User: How does this starting minibinder sit on its target, a bacterial RusA family crossover junction endodeoxyribonuclease?

Target: MTRIYTKPKTFGGSTKEGSPYWTFKKDIKEAFKNHKKLNSEFGIKIKLFLDKSRVGKNRNDLDNFLKPIIDALNEISVIEEHKMKSIKIERILVDNTKNEGVDVTFL

Starting design: VEVRVRREASEGSVEARINLTLRGRGLSAEAAYRLLYRVALRLLRLIERRERGAYSRVVVSFEFPPSYVRLQ

The two are predicted to dock like this:
Amino acid sequence: MTRIYTKPKTFGGSTKEGSPYWTFKKDIKEAFKNHKKLNSEFGIKIKLFLDKSRVGKNRNDLDNFLKPIIDALNEISVIEEHKMKSIKIERILVDNTKNEGVDVTFL
Amino acid sequence: VEVRVRREASEGSVEARINLTLRGRGLSAEAAYRLLYRVALRLLRLIERRERGAYSRVVVSFEFPPSYVRLQ
């Protein structure tokens, strides 16, 4: 399990360098830069810790959080996204934006 | 693509376990997993839109069973 303490960001606009989407992917890449590369089929478990204010708004749909995580891990070759045999995503509400984050576990 | 869903809700929590099955021949394992991932993204969006933050904890699980499409 690897915890990333940055605020999760969604694809909601620009993917350019410095955008929230790019920054979130960068933080994920940095957290996993030395991780073992998975060469076989794998499962992935993702825990999203989100503040209540982010839930129920269209741009904060769970697929929009999942995509940048998978893209980042694939871009640094920690995973091959076409070998992902299972996905478990868990969204947990937190009461303080300082407690927002993402846990990633491979199964 | 066939979709089977088991949904369980309790106070404050909901869990959806989703089995995605691709029926047919001619797809490689890679092509099958890519297709199932795209379907999973769409289903995840639909589930989130339906729940709309009604639960403090939401769990969605997807399983992509192996295909007998091809052997090398």
């Amino acid at each position: 399990m690897t915890r990333i303490y940055t605020k999760p960001k969604t694809f909601g606009g620009s993917t350019k360098e410095g955008s929230p989407y790019w920054t979130f992917k960068k933080d994920i890449k940095e957290a996993f830069k030395n991780h073992k590369k998975l060469n076989s089929e794998f499962g992935i478990k993702i825990k999203l810790f989100l503040d209540k204010s982010r839930v129920g708004k269209n741009r904060n749909d769970l697929d929009n959080f999942l995509k940048p995580i998978i893209d980042a891990l694939n871009e640094i070759s920690v995973i091959e996204e076409h070998k992902m045999k299972s996905i478990k995503i868990e969204r947990i509400l937190v009461d303080n934006t300082k407690n927002e984050g993402v846990d990633v576990t491979f199964l | 693509v066939e979709v089977r869903v088991r949904r369980e809700a309790s106070e404050g929590s909901v869990e959806a376990r989703i089995n995605l099955t691709l029926r047919g021949r001619g797809l490689s394992a890679e092509a099958a997993y890519r297709l199932l991932y795209r379907v999973a993204l769409r289903l995840l969006r639909l589930i989130e839109r339906r729940e709309r933050g009604a639960y403090s904890r939401v769990v969605v699980s997807f399983e992509f069973p192996p295909s007998y499409v091809r052997l090398q």

Model: The binder's first helix lies across target Leu62, Leu66, Ile70 and His82, with arginines reaching target Asp61 and Asp63. Its third strand pairs with the target's backbone from Lys85 to Leu93. All structures and outcomes here come from computer prediction, with nothing measured in the laboratory.

User: Binder Pro66, in the third strand, makes no lasting contact with the target. What does Pro66→Ile do?

Model: The mutation is predicted to be neutral, so the parent sequence, the best so far, stays. Isoleucine finds no steady partner either.

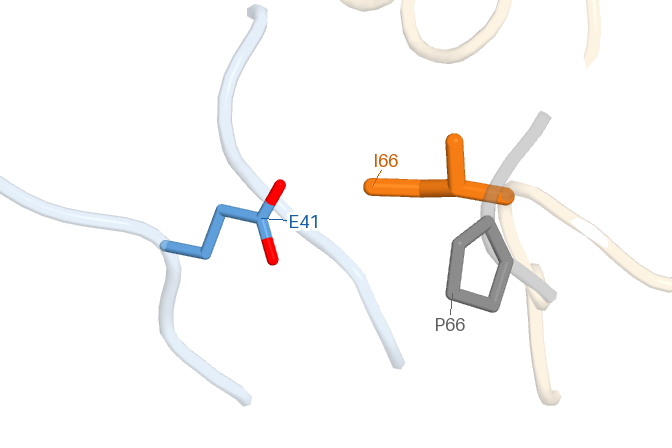
Pro66→Ile with target Glu41, showing the old side chain in gray, the new one in orange and target residues in blue. Only one of the repeated predictions is pictured each time, with dashes for its possible hydrogen bonds; the description keeps to bonds found in a majority of the models.

User: What about Tyr33→Thr with Val59→Asn? Tyr33 hydrogen-bonds to target Glu41 and touches His82, while Val59 rests on target Lys88 and Glu90.

Model: This mutant scores far below the parent sequence. Thr33 hydrogen-bonds to the backbone of target His82 but loses Glu41, and Asn59 only grazes target Ile89 and Glu90. Thinner packing at either site could be responsible.

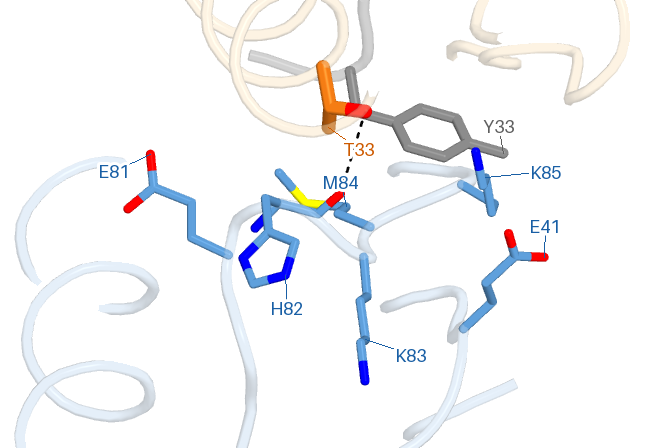
Tyr33→Thr with target Glu41, His82 and their neighbors.

User: Glu30 touches target His82, and Leu44 nestles among target Leu62, Asp63 and Ile89. How do Glu30→Arg and Leu44→Ala fare together?

Model: They are predicted to be strongly deleterious. The mutant cannot be placed reliably, so its contacts are unknown. Alanine may leave a hydrophobic patch unfilled, though the arginine could also contribute.

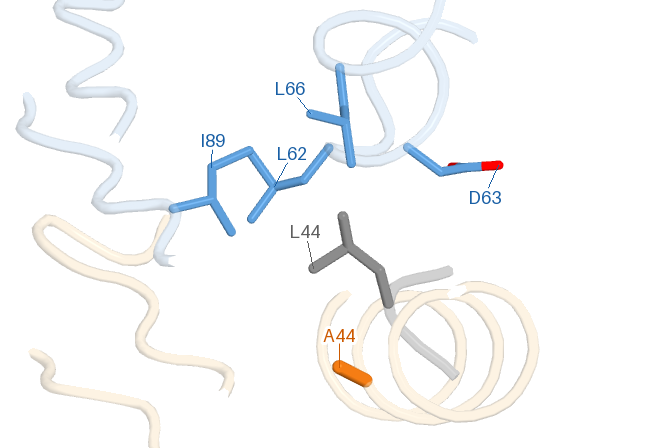
Leu44→Ala laid onto the parent's pose, with target Leu62, Asp63, Leu66 and Ile89.

User: Phe64 lies against target Lys85 and Ile87 and makes a backbone hydrogen bond with Lys85. What happens with Phe64→Lys?

Model: It scores below the parent sequence. Lys64 forms a salt bridge with target Glu41, but the binder shifts, and its Leu44 leaves target Leu62 and Ile89. The ring probably anchors this end of the strand in a way a flexible, charged chain cannot.

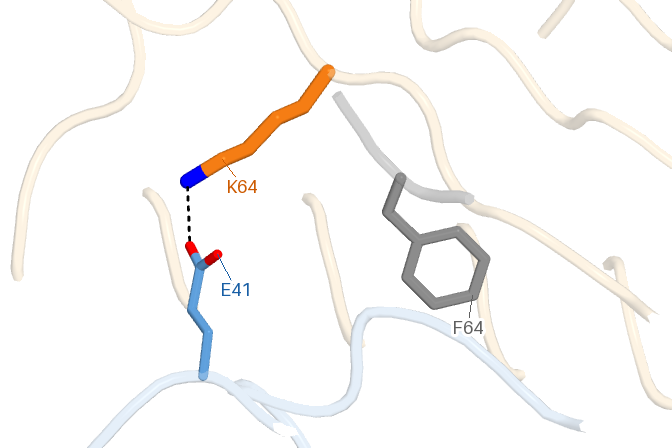
Phe64→Lys with target Glu41, the old binder laid onto the new pose.

User: And Ser56→Pro with Pro65→Asn? Ser56, in the loop before the strand, touches target Leu93 and pairs with its backbone. Pro65 has no steady partner.

Model: The pair is predicted to be beneficial, and this mutant becomes the parent sequence. Pro56 keeps the backbone bond to target Leu93 and adds one to Arg91, while Asn65 stays clear of the target. Proline may steady the loop, but neither mutation can be credited alone.

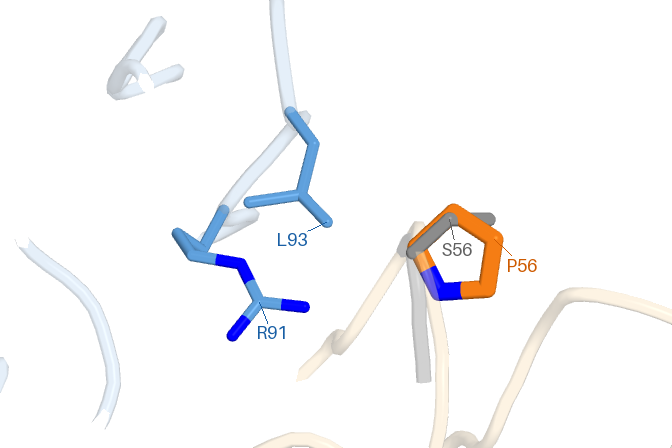
Ser56→Pro with target Arg91 and Leu93.

User: Binder Ser61 leans on target Lys88. Does Ser61→Thr matter?

Model: It scores level with the parent sequence and is left behind. Threonine keeps the same contact, and its extra methyl apparently adds little.

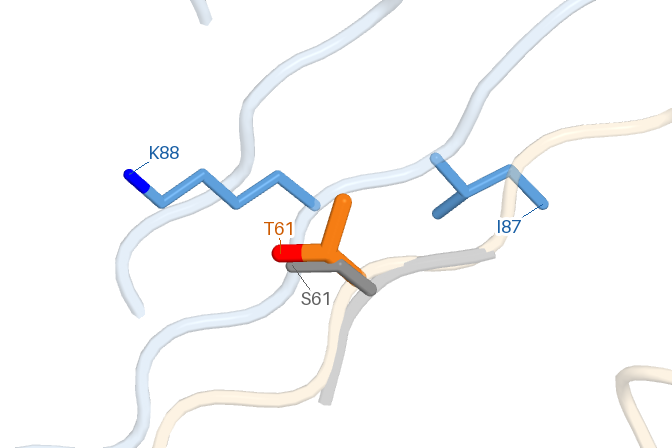
Ser61→Thr with target Ile87 and Lys88.

User: Arg49 forms a salt bridge with target Asp61, and Pro56 has those backbone bonds to target Arg91 and Leu93. What of Arg49→Ile plus Pro56→Arg?

Model: The prediction is neutral, so neither is kept. Ile49 loses touch with the target, while Arg56 retains the Leu93 bond and gains a salt bridge with target Asp95. Gains and losses may cancel.

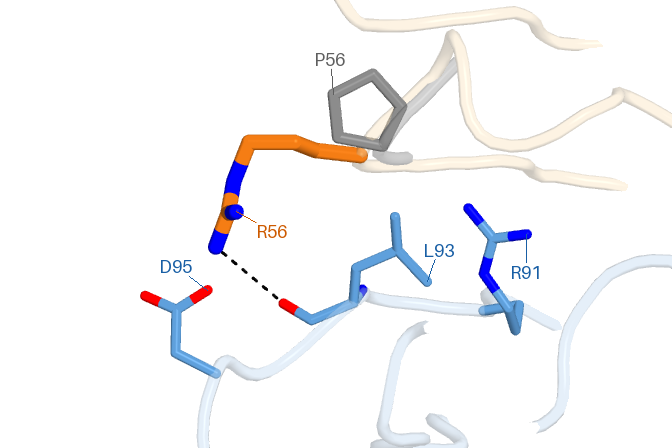
Pro56→Arg with target Arg91, Leu93 and Asp95.

User: Phe64 now contacts target Met84 as well as Lys85 and Ile87. How does Phe64→Tyr compare?

Model: Tyrosine is predicted to be deleterious. It merely brushes target Lys85, losing the backbone bond and the other packing. As with lysine, a polar tip seems ill suited to this largely nonpolar spot.

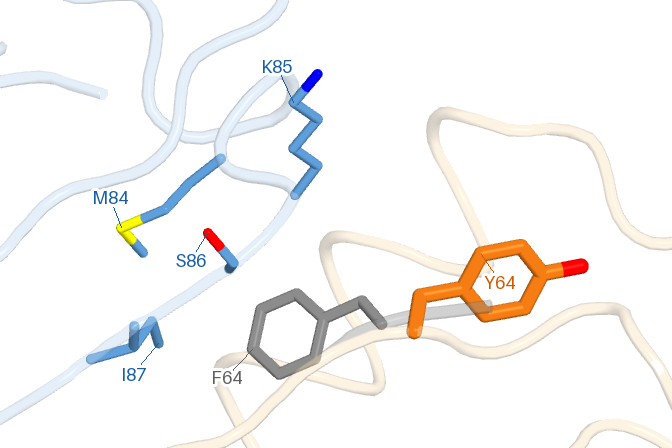
Phe64→Tyr with target Met84, Lys85, Ser86 and Ile87.

User: What about Leu44→Gly with Arg45→Leu? Leu44 sits against target Leu62, Asp63 and Ile89, while Arg45 bridges to target Asp61 and Asp63 and hydrogen-bonds to Asn64.

Model: The mutant falls far below the parent sequence. Gly44 makes no lasting contact, and Leu45 lies against both aspartates without balancing their charge. Glycine may also loosen the helix. Both mutants that shrink Leu44 fare very poorly, suggesting its bulk matters, though each carries another mutation.

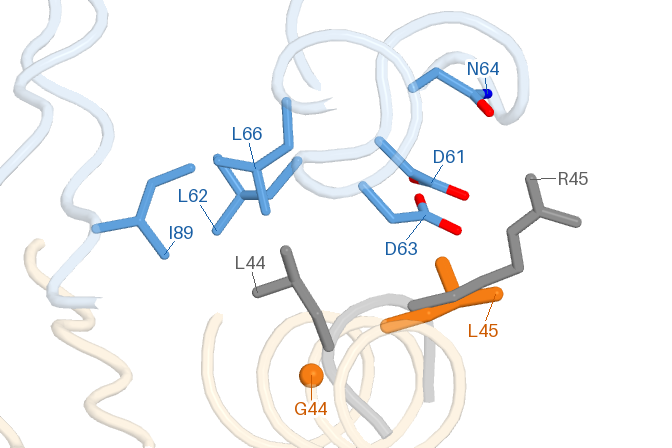
Leu44→Gly and Arg45→Leu with target Asp61, Leu62, Asp63, Asn64, Leu66 and Ile89.

User: Val59 spans target Lys88 and Glu90. What does Val59→Glu do?

Model: A deleterious effect is predicted. Glu59 loses target Lys88 and puts its negative charge beside Glu90. Repulsion is plausible, as is the loss of a branched side chain that suits a strand, which would also apply to asparagine.

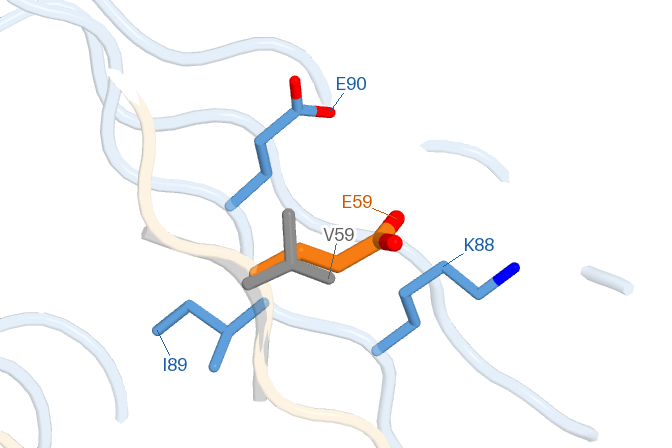
Val59→Glu with target Lys88, Ile89 and Glu90.

User: Take Arg49→Lys with Ser61→Pro, where Arg49 pairs with target Asp61 and Ser61 touches target Lys88. How does that score?

Model: Below the parent sequence. Lys49 fails to hold the salt bridge. Pro61 still touches target Lys88, but binder Leu44 loses target Ile89. Proline may distort the strand, a likelier cause given that the earlier Ile49 mutant loses the same bridge and stays level.

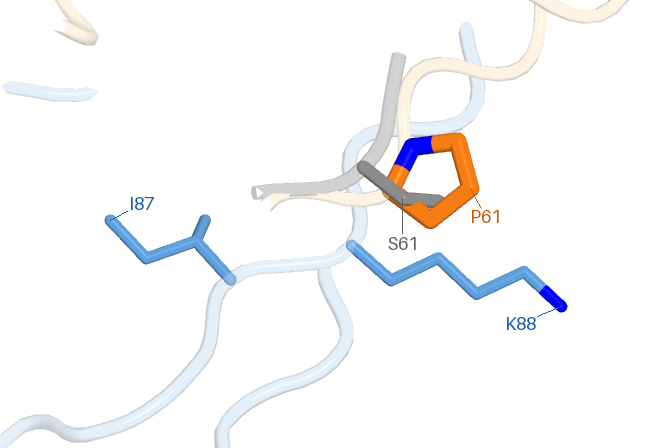
Ser61→Pro with target Ile87 and Lys88.

User: Tyr33 hydrogen-bonds to target Glu41 and contacts His82 and Lys85, while Tyr55 makes a backbone bond to target Arg91. What about Tyr33→Trp and Tyr55→Gln?

Model: Together they are predicted to be deleterious. Gln55 preserves its bond. Trp33 settles against target Glu81, His82 and Met84, bonding to the Met84 backbone, but gives up Glu41, and binder Tyr37 loses target Ile70. Threonine also misses Glu41, so tyrosine's reach and hydroxyl may matter, though neither replacement appears alone.

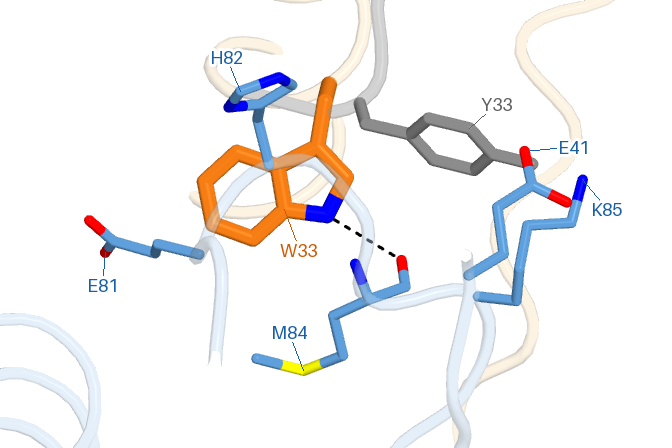
Tyr33→Trp with target Glu41, Glu81, His82, Met84 and Lys85.

User: Arg45 engages target Asp61, Asp63 and Asn64. Arg52 also bridges to target Asp61 and bonds to the Gly56 backbone. What follows from Arg45→Ser with Arg52→Ala?

Model: The mutant is predicted to be neutral and is not carried forward. Ser45 only skims the target's aspartates, and Ala52 hardly reaches target Val55 and Gly56. The contacts do not explain why losing these salt bridges costs so little, but the result points toward Gly44 as the main trouble in the Gly44/Leu45 mutant.

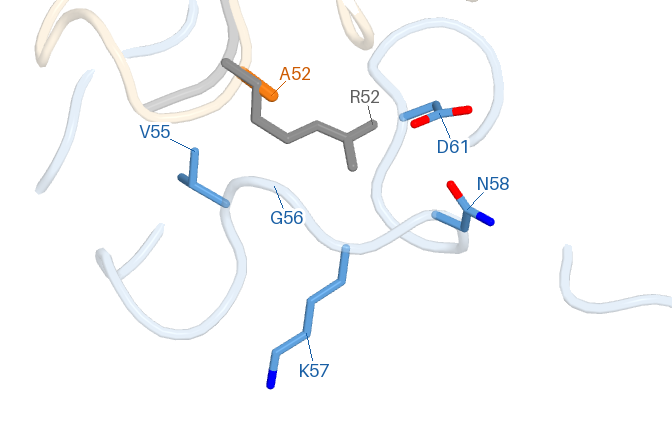
Arg52→Ala with target Val55, Gly56, Lys57, Asn58 and Asp61.

User: And Glu30→Gln with Arg45→Lys, at the contacts with target His82 and the two aspartates, respectively?

Model: The score is about the same, and the parent sequence stands. Gln30 still touches target His82, and Lys45 keeps the salt bridges while dropping the bond to target Asn64. Both substitutes seem to do much the same job as the originals.

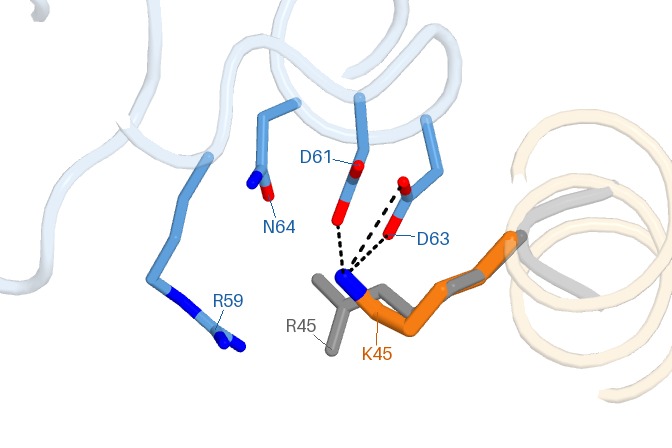
Arg45→Lys with target Arg59, Asp61, Asp63 and Asn64.

User: Glu48, on the helix, touches target Leu62 and sits near the like charge of target Asp61. What does Glu48→Asp do?

Model: It scores above the parent sequence and takes its place. Asp48 remains near target Asp61 but gains a hydrogen bond to the Leu62 backbone and a salt bridge with target Arg91. The shorter chain probably positions its carboxylate better, outweighing the lost backbone bonds from binder Tyr55 and Pro56 to that arginine.

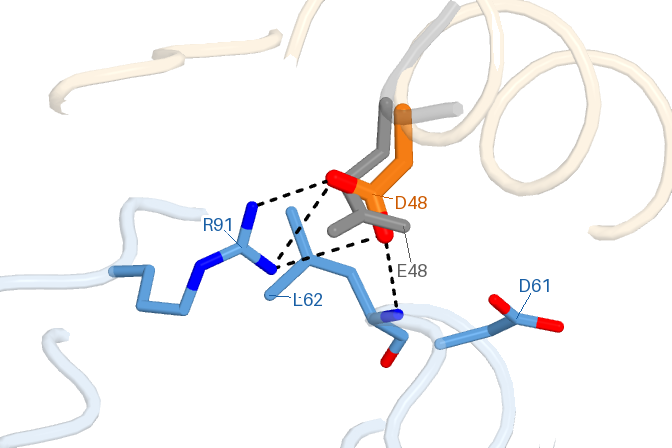
Glu48→Asp with target Asp61, Leu62 and Arg91.

User: Neither Leu46 nor Pro66 steadily touches the target. What about Leu46→Ile with Pro66→Ile?

Model: They are predicted to be neutral and are not retained. Neither isoleucine engages the target, which likely explains the small effect.

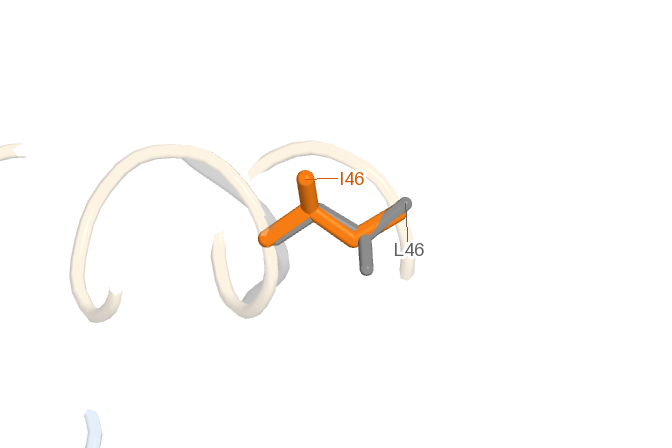
Leu46→Ile, with no target residue near enough to draw.

User: Arg49 now touches target Asn58 besides bridging to Asp61, and Val59 still rests on target Lys88 and Glu90. How do Arg49→Asn and Val59→Asn fare?

Model: This mutant scores below the parent sequence. Asn49 scarcely reaches target Asp61, Asn59 keeps only target Glu90, and binder Asp48 loses its bridge to target Arg91. Every replacement of Val59 loses the Lys88 contact and accompanies a drop, so that position is a reasonable suspect.

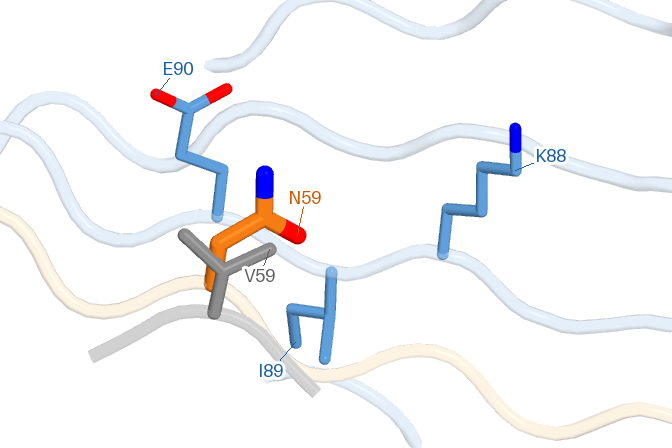
Val59→Asn with target Lys88, Ile89 and Glu90.

User: Pro66 still has no steady partner. What does Pro66→Ile alone do in this parent sequence?

Model: It is again predicted to be neutral, leaving the parent unchanged. Ile66 stays off the target, and binder Tyr33 loses touch with target Met84 at no evident cost.

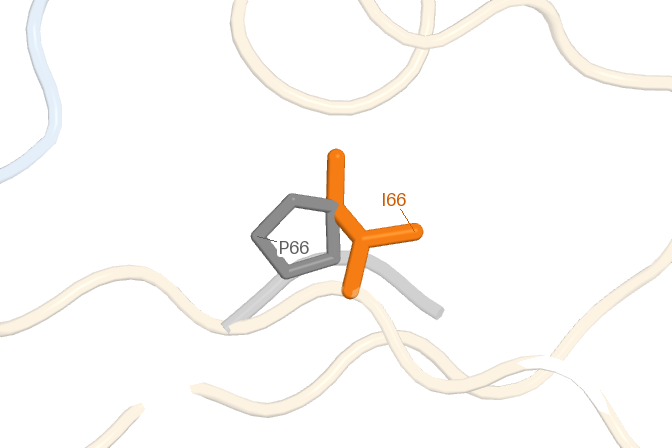
Pro66→Ile, with no target residue close enough to show.

User: Which design comes out best overall?

Model: The one carrying Ser56→Pro, Pro65→Asn and Glu48→Asp. It scores far above the start and its interface is confidently modelled, though whether it really binds is unknown.

Final design: VEVRVRREASEGSVEARINLTLRGRGLSAEAAYRLLYRVALRLLRLIDRRERGAYPRVVVSFEFNPSYVRLQ

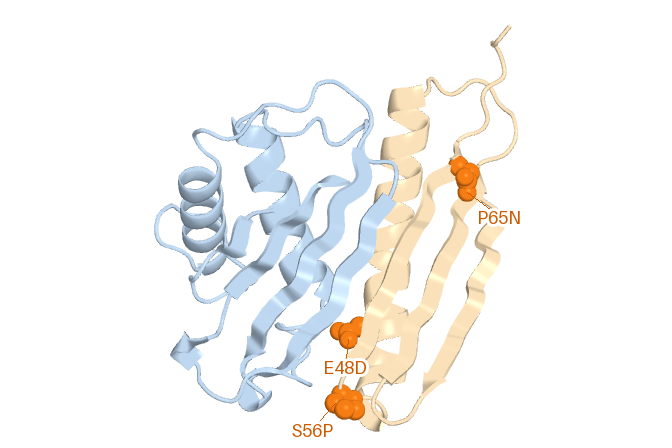
The final complex, with the target pale blue, the binder pale orange and the side chains that differ from the start as orange spheres.

User: What does this target want from a binder?

Model: The predictions favor a helix covering its hydrophobic surface, beside a strand that pairs with its backbone through binder Val60, Phe62 and Phe64. The clearest side-chain preferences are phenylalanine at binder position 64, against target Met84, Lys85 and Ile87; valine at 59, across target Lys88 and Glu90; and a short acid at 48, reaching target Arg91 and the Leu62 backbone.

Paired mutations suggest keeping a bulky hydrophobic side chain at binder position 44, by target Leu62 and Ile89, and tyrosine at 33, by target Glu41. They also favor Pro56 with Asn65. Binder Tyr37 and Leu41 add packing but are never varied. The binder's arginines at 45, 49 and 52 complement the target's aspartates, yet each is replaced in some mutant without a predicted loss.

The predictions argue against shrinking Leu44, putting polar or charged side chains at 59 or 64, and probably against proline at 61, within the paired strand.